Interviewer: The target is a bacterial DUF982 domain-containing protein: MSEFRIEPITVNWGDFETYETVTDLARCLLDKWPASTDGQAYVTALMVCSAVLENGLDDRPEDARAAFVEAAHEALLSVSPDDDLDF

The starting binder is a nanobody: QVQLQESGGGLVQPGGSLRLSCAASGFTVNDAVMYWVRQAPGEGREWVSVILPRREGTYYADSVKGRFTIARDNVKNTLYLLMDSLKSDDTAVYYCAALVYLEDEGVLRRHWGQGTQVTVSS

Predicted complex (target, then binder):
Amino acid sequence: MSEFRIEPITVNWGDFETYETVTDLARCLLDKWPASTDGQAYVTALMVCSAVLENGLDDRPEDARAAFVEAAHEALLSVSPDDDLDF
Amino acid sequence: QVQLQESGGGLVQPGGSLRLSCAASGFTVNDAVMYWVRQAPGEGREWVSVILPRREGTYYADSVKGRFTIARDNVKNTLYLLMDSLKSDDTAVYYCAALVYLEDEGVLRRHWGQGTQVTVSS
Repeated sequence: MSEFRIEPITVNWGDFETYETVTDLARCLLDKWPASTDGQAYVTALMVCSAVLENGLDDRPEDARAAFVEAAHEALLSVSPDDDLDF
Repeated sequence: QVQLQESGGGLVQPGGSLRLSCAASGFTVNDAVMYWVRQAPGEGREWVSVILPRREGTYYADSVKGRFTIARDNVKNTLYLLMDSLKSDDTAVYYCAALVYLEDEGVLRRHWGQGTQVTVSS
């Protein structure tokens, strides 16, 4: 039951959801992400999360988190605490 | 056992077209994230196009938007990359790849094909 923990991120989907592991990030990217015709950051986040979850030696949970934040900004989503928001 | 086998690469003149194929076995392409990555000589790997499971979306790198089309044939269990208006900058080895989600283990597993060479040269 590997979790690959991250510094928590909260996203407002109408209800607030907080993600604490790379598995949480990957599920969010696959299950909840809005459809987009531009997805440079989205695809990057998915690839980094996948690499971390494969237990890759060169990819760190914090890299997946950073890529997720960039994907959120691409999708015009604000995240706490990275955007200085308290949800 | 998951296998991905690419074909369709070759030498083509600028402005030309190619269709790459990636025959998949051991999983259903409609249930996986399928994608193409390319690697030019002396460069890192660059994702080119991604298609999500069940037609949930397609994505293209900015460098290929409007010129390349990713498609999936669920009957033949095959992924395609239709490449039009080819430029010398498109010269690379193109790899088919899949992200297969193993729900009972909570793991995304990545599989790669062997690659097919595309050369755009006059």

Where do they meet?

Designer: On a mostly helical surface. Numbering each chain sequentially, the binder's CDR1, CDR2 and neighbouring framework cover target Tyr42, Val43 and Met47, while CDR3 reaches target Arg27, Leu30, Ser50 and Glu54. All structures and binding outcomes here are predictions, untested by experiment.

Interviewer: How do L108Y and R110T change affinity?

Designer: They are predicted to raise it greatly. The pose shifts, and where binder Leu108 lay against target Leu30 and Ser50, tyrosine covers Ala26, Arg27 and Leu30, with a backbone hydrogen bond to Thr23. Binder Thr110 trades arginine's backbone bond to target Glu54 for packing there and hydrogen bonds to Ser50 and Leu53. A broad ring and a short polar side chain plausibly seat CDR3 better. Both mutations carry forward.

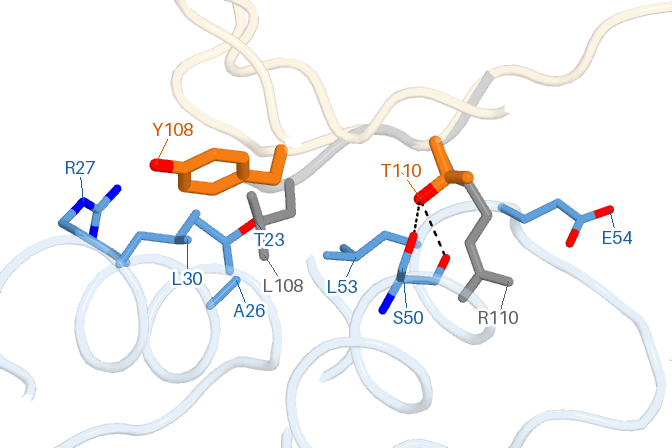
L108Y and R110T near target Arg27, Leu30 and Ser50, with the old binder laid onto the new pose, old side chains gray, new ones orange and target residues blue. Each close-up shows one of several predicted models, with close polar atoms joined by dashes; the text goes by what most predictions agree on, which may be fewer bonds.

Interviewer: Tighter or looser binding after adding E56F, L99Q and Y101W?

Designer: Much looser, by prediction, with no reliable pose. Binder Leu99 rested on target Ser50 and Leu53, so polar glutamine may spoil that packing, though the two bulkier replacements could also matter.

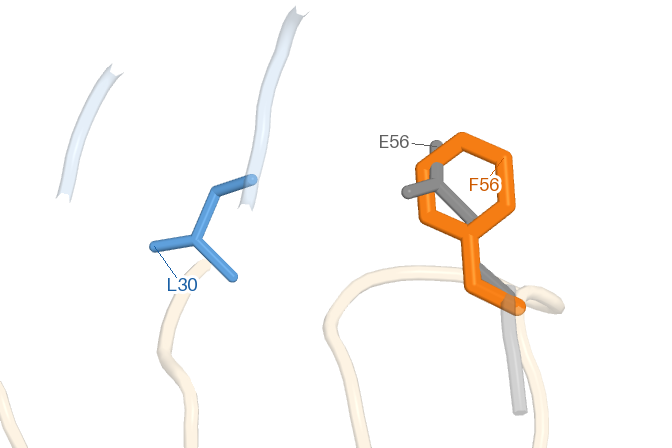
E56F near target Leu30, with the mutant laid onto the earlier pose.

Interviewer: Would one expect Y59M with T110Q to bind less well than the best design so far?

Designer: Yes, far weaker binding is expected, and the pose is uncertain. Binder Tyr59 leaned on target Asp38, Tyr42 and Val43, and binder Thr110 bonded to target Ser50. Flexible replacements may reproduce neither fit.

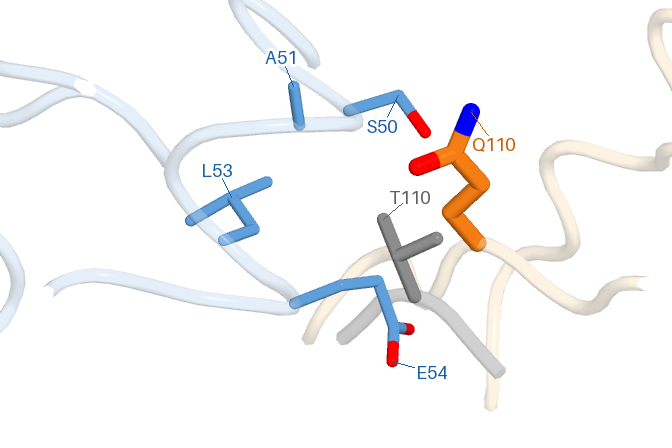
T110Q beside target Ser50, Leu53 and Glu54.

Interviewer: Up, down, or flat: binding after E105Y and R109D?

Designer: Sharply down, as modelled. Binder position 105 has no lasting contact either way, and 109 only grazes the target, but neighbouring Tyr108 and Thr110 lose backbone bonds to target Thr23 and Leu53. The charge reversal may unsettle this stretch.

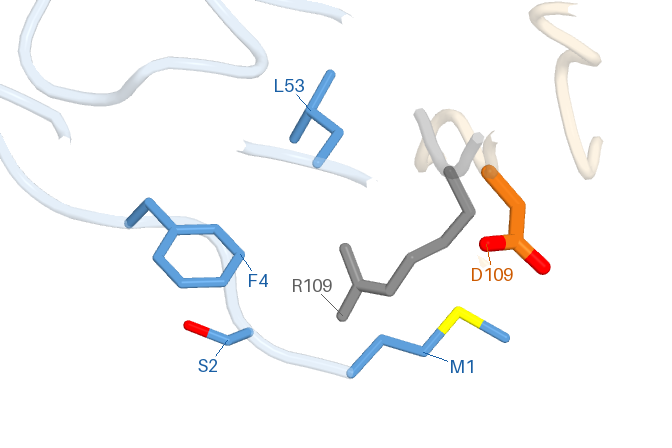
R109D near target Ser2 and Leu53.

Interviewer: What do L52D and P53Y do to affinity?

Designer: They lower predicted affinity considerably. Binder Leu52 skimmed target Leu30, Tyr42 and Leu46; aspartate hydrogen-bonds to Tyr42, while binder position 53 stays marginal. Placing charge by a hydrophobic patch, or losing proline's rigidity, may outweigh the new bond.

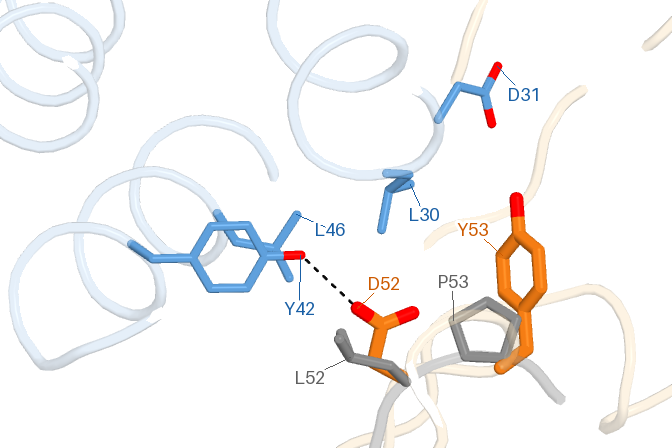
L52D and P53Y near target Leu30, Asp31, Tyr42 and Leu46.

Interviewer: Tighter or looser with L99H, Y101T and V107L?

Designer: Far looser in the prediction, which settles on no pose. Of these binder residues, only Leu99 was well packed, so a polar replacement there is again a suspect, though not isolated.

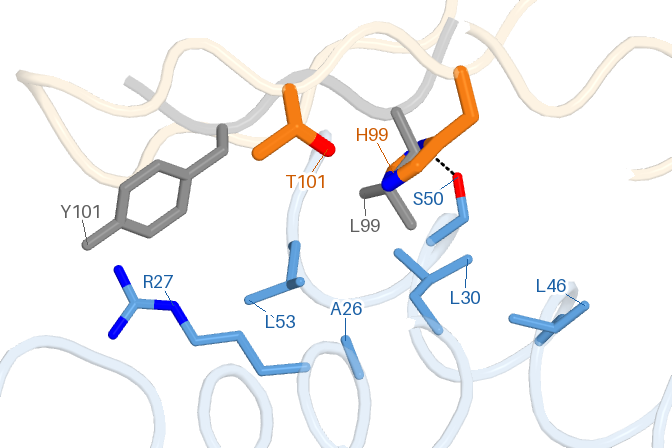
L99H and Y101T near target Arg27, Ser50 and Leu53.

Interviewer: Is the mutant with Y59W, Y101H and R109K predicted to bind less well than the best design so far?

Designer: Yes, much weaker binding is predicted. At binder position 59, tryptophan leaves target Asp38 and Tyr42 for Gln40 and Met47, while the other two positions lose faint contacts. Binder Thr110 also loses a hydrogen bond to target Ser50, so the larger ring may disturb the wider fit.

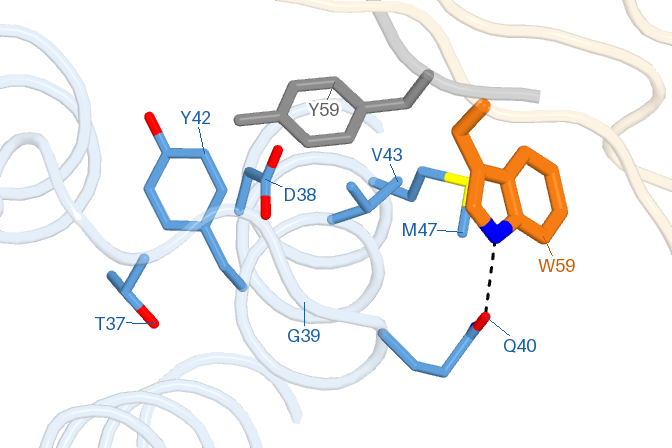
Y59W among target Gln40, Tyr42, Val43 and Met47.

Interviewer: Does binding go up, down, or stay flat with Y59F, G106E and Y108V?

Designer: Predicted binding goes far down. Binder Val108 still touches target Ala26, Arg27 and Leu30 but lacks the backbone bond to Thr23. Binder Phe59 slips off target Tyr42, and binder Glu106 merely brushes target Arg27. Both tyrosine replacements may contribute.

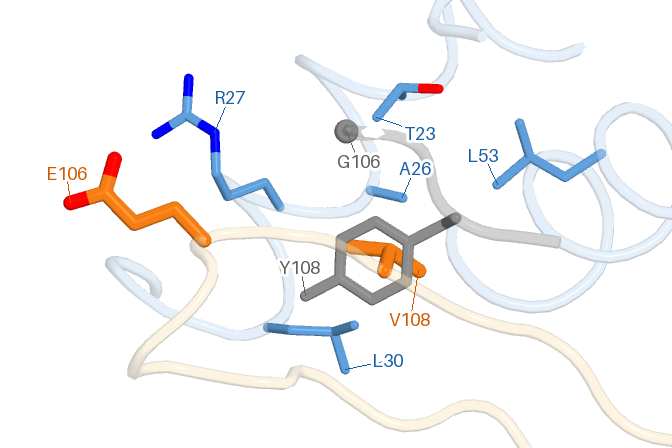
Y108V and G106E near target Thr23, Arg27 and Leu30.

Interviewer: How does affinity respond to Y59M with T110Y?

Designer: It is predicted to fall steeply, leaving no trustworthy pose. Tyrosine may be too large for threonine's place against target Ser50. However, both mutants replacing binder Thr110 include Y59M, so the effects cannot be separated.

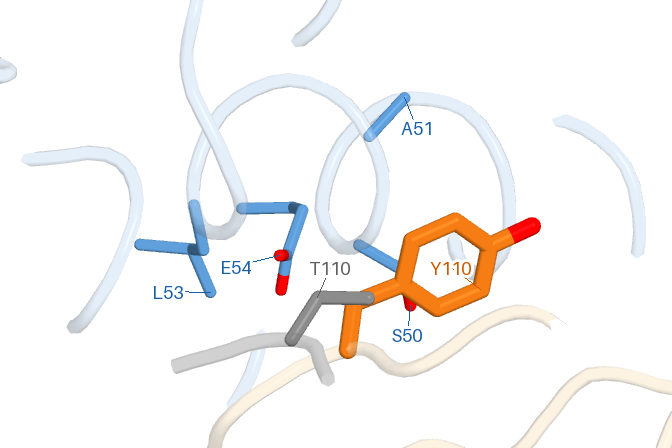
T110Y beside target Ser50, Leu53 and Glu54.

Interviewer: Tighter or looser after V33L, G57K and V107R?

Designer: Tighter, as computed. Binder Leu33 keeps valine's partners, target Leu30 and Leu46; binder Arg107 swaps a faint touch on target Thr23 for packing on Ser2; the new lysine stays free. The binder's Pro53 and Arg55 now engage target Leu30, and its Arg54 forms a salt bridge with target Asp31. That closer CDR2 fit may explain the gain. All three mutations join the best design so far.

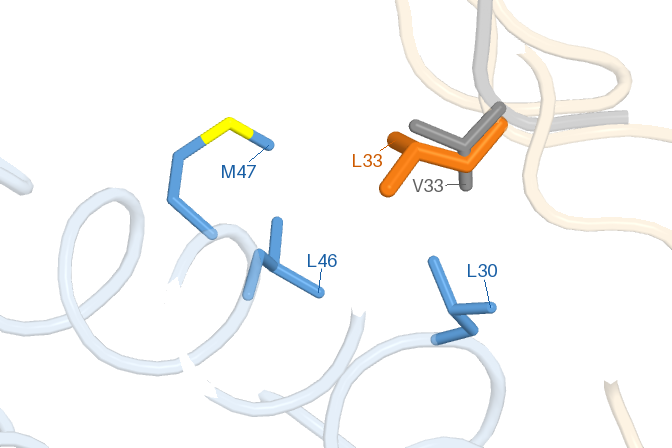
V33L beside target Leu30, Leu46 and Met47.

Interviewer: Would one expect Y35F, L99I and G106N to weaken that design's binding?

Designer: Yes, a large loss is expected, with no dependable pose. Phenylalanine lacks the hydroxyl of binder Tyr35, which hydrogen-bonded to target Ser50, and isoleucine reshapes a side chain that sat against target Leu53. Either might matter, as might losing glycine's flexibility.

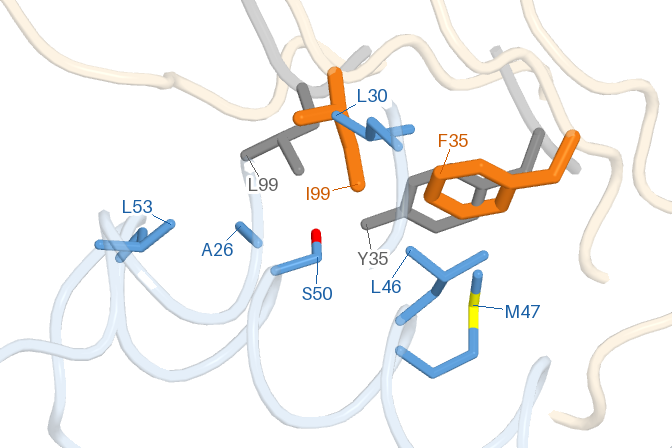
L99I and Y35F near target Met47, Ser50 and Leu53.

Interviewer: Up, down, or flat after N30Y, E103P and R109A?

Designer: About flat, by prediction, so they are not kept. Binder positions 30 and 103 remain off the interface, and alanine grazes target Leu53 as arginine did. That arginine appears dispensable.

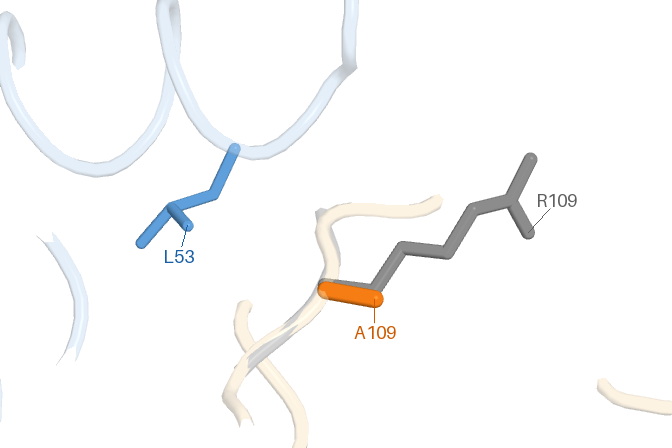
R109A near target Leu53.

Interviewer: How do V50S and L52V affect affinity?

Designer: They are predicted to lower it. Binder Val50 and Leu52 pressed against target Met47 and Tyr42 respectively, and their replacements hardly reach them. This hydrophobic surface seems to need enough nonpolar bulk opposite it.

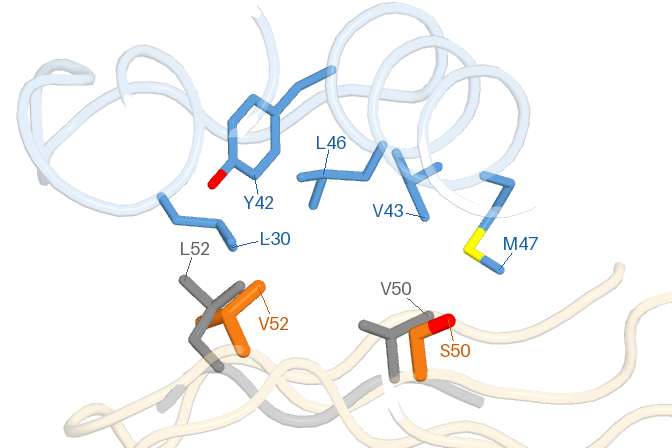
L52V and V50S near target Tyr42, Val43 and Met47.

Interviewer: Tighter or looser with E56D, E105R and R109K?

Designer: Neither, really, in the prediction, so the design stays as it is. Binder positions 56 and 105 have no stable partners before or after, and lysine, like arginine, only skims the target.

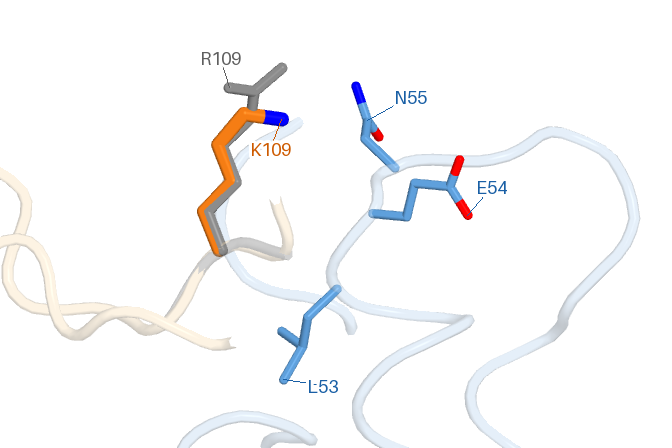
R109K near target Leu53, Glu54 and Asn55.

Interviewer: Is the mutant with R54G, V100R and E103P expected to bind less well?

Designer: Yes, far weaker binding is expected. Glycine removes binder Arg54's salt bridge to target Asp31, a plausible cause. The other positions make no lasting contact, though V100R could alter CDR3 indirectly.

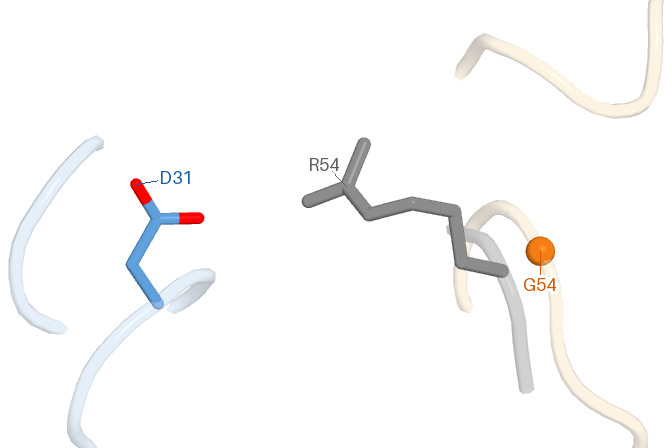
R54G near target Asp31.

Interviewer: Up, down, or flat with N30Y, E56D and R109E?

Designer: Down, as modelled. The contacts hardly change and don't explain it. But N30Y and E56D each appear in neutral mutants, whereas both mutants with an acid at binder position 109 fare worse. Repulsion from nearby target Glu54 is one possibility.

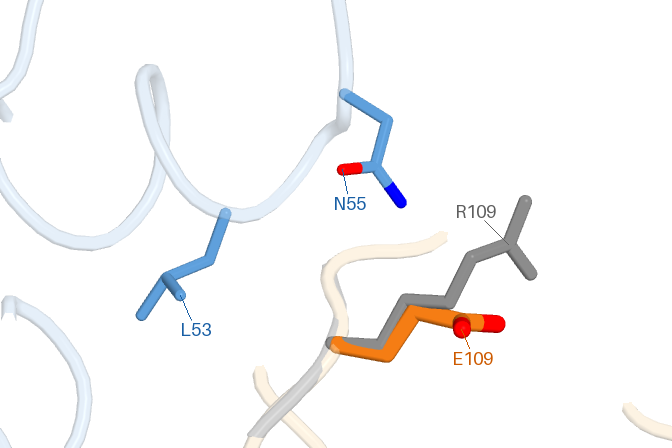
R109E near target Leu53 and Asn55.

Interviewer: What happens to affinity with Y35H and Y108D?

Designer: Computed affinity drops greatly, and the pose changes. Binder Asp108 loses all of tyrosine's contacts, while binder His35 leaves target Met47 and Ser50 for Gln40 and Thr44. A small charged group probably cannot replace the ring against target Ala26 and Leu30.

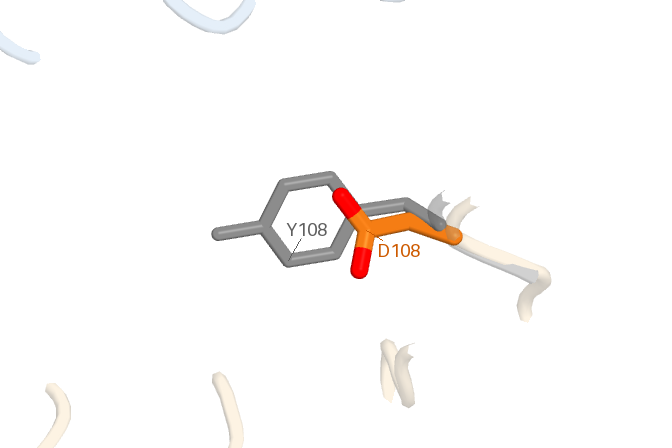
Y108D, with the old binder laid onto the new pose.

Interviewer: Tighter or looser after Y108F and R109K?

Designer: Neither; predicted binding is comparable, and they are not kept. Binder Phe108 retains tyrosine's packing and backbone bond to target Thr23, while lysine still brushes target Leu53. The ring seems to matter more than its hydroxyl.

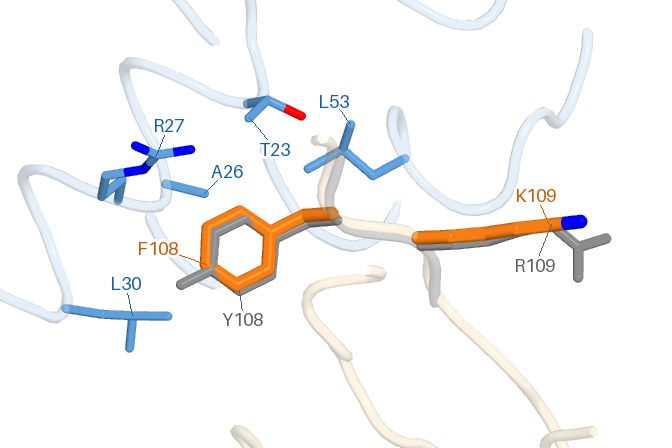
Y108F and R109K near target Thr23, Arg27, Leu30 and Leu53.

Interviewer: Would you expect the K57P and Y59D mutant to bind less well?

Designer: Yes, much weaker binding is expected. Binder Asp59 keeps target Val43 but loses Tyr42, which a ring probably covers better. The proline comes just within reach of target Thr37 and may also constrain CDR2.

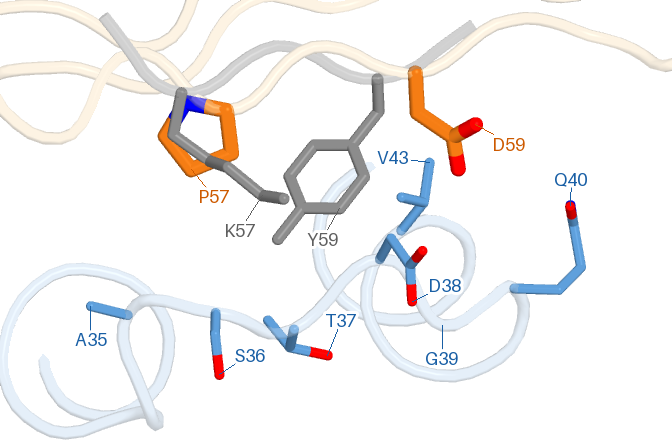
Y59D and K57P near target Thr37, Asp38 and Val43.

Interviewer: Which design is best overall?

Designer: The one carrying V33L, G57K, V107R, L108Y and R110T. Its interface is confidently modelled, and it is predicted to bind far better than the start: QVQLQESGGGLVQPGGSLRLSCAASGFTVNDALMYWVRQAPGEGREWVSVILPRREKTYYADSVKGRFTIARDNVKNTLYLLMDSLKSDDTAVYYCAALVYLEDEGRYRTHWGQGTQVTVSS

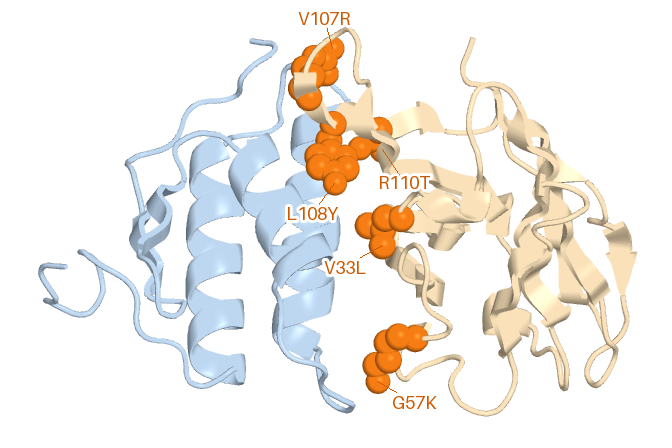
The final complex, with the target pale blue, the binder pale orange and side chains that differ from the start as orange spheres.

Interviewer: What does this target want from a binder?

Designer: In CDR3, the predictions favor an aromatic ring at 108 over target Ala26, Arg27 and Leu30, a small hydrogen-bonding threonine at 110 against target Ser50, and leucine at 99 by target Leu53. In CDR1, they favor Tyr35 against target Met47 and Ser50, and an aliphatic residue at 33 on target Leu30 and Leu46. In CDR2, they favor Val50, Leu52 and Tyr59 covering target Tyr42, Val43 and Met47, with binder Arg54 pairing with target Asp31.

Because the mutations come in groups, these preferences are inferences. Binder positions 30, 103 and 105 appear tolerant. The predictions argue against acids at binder positions 52, 59, 108 and 109, polar residues at 99, long or bulky side chains at 110, and shrinking the hydrophobic pair at 50 and 52.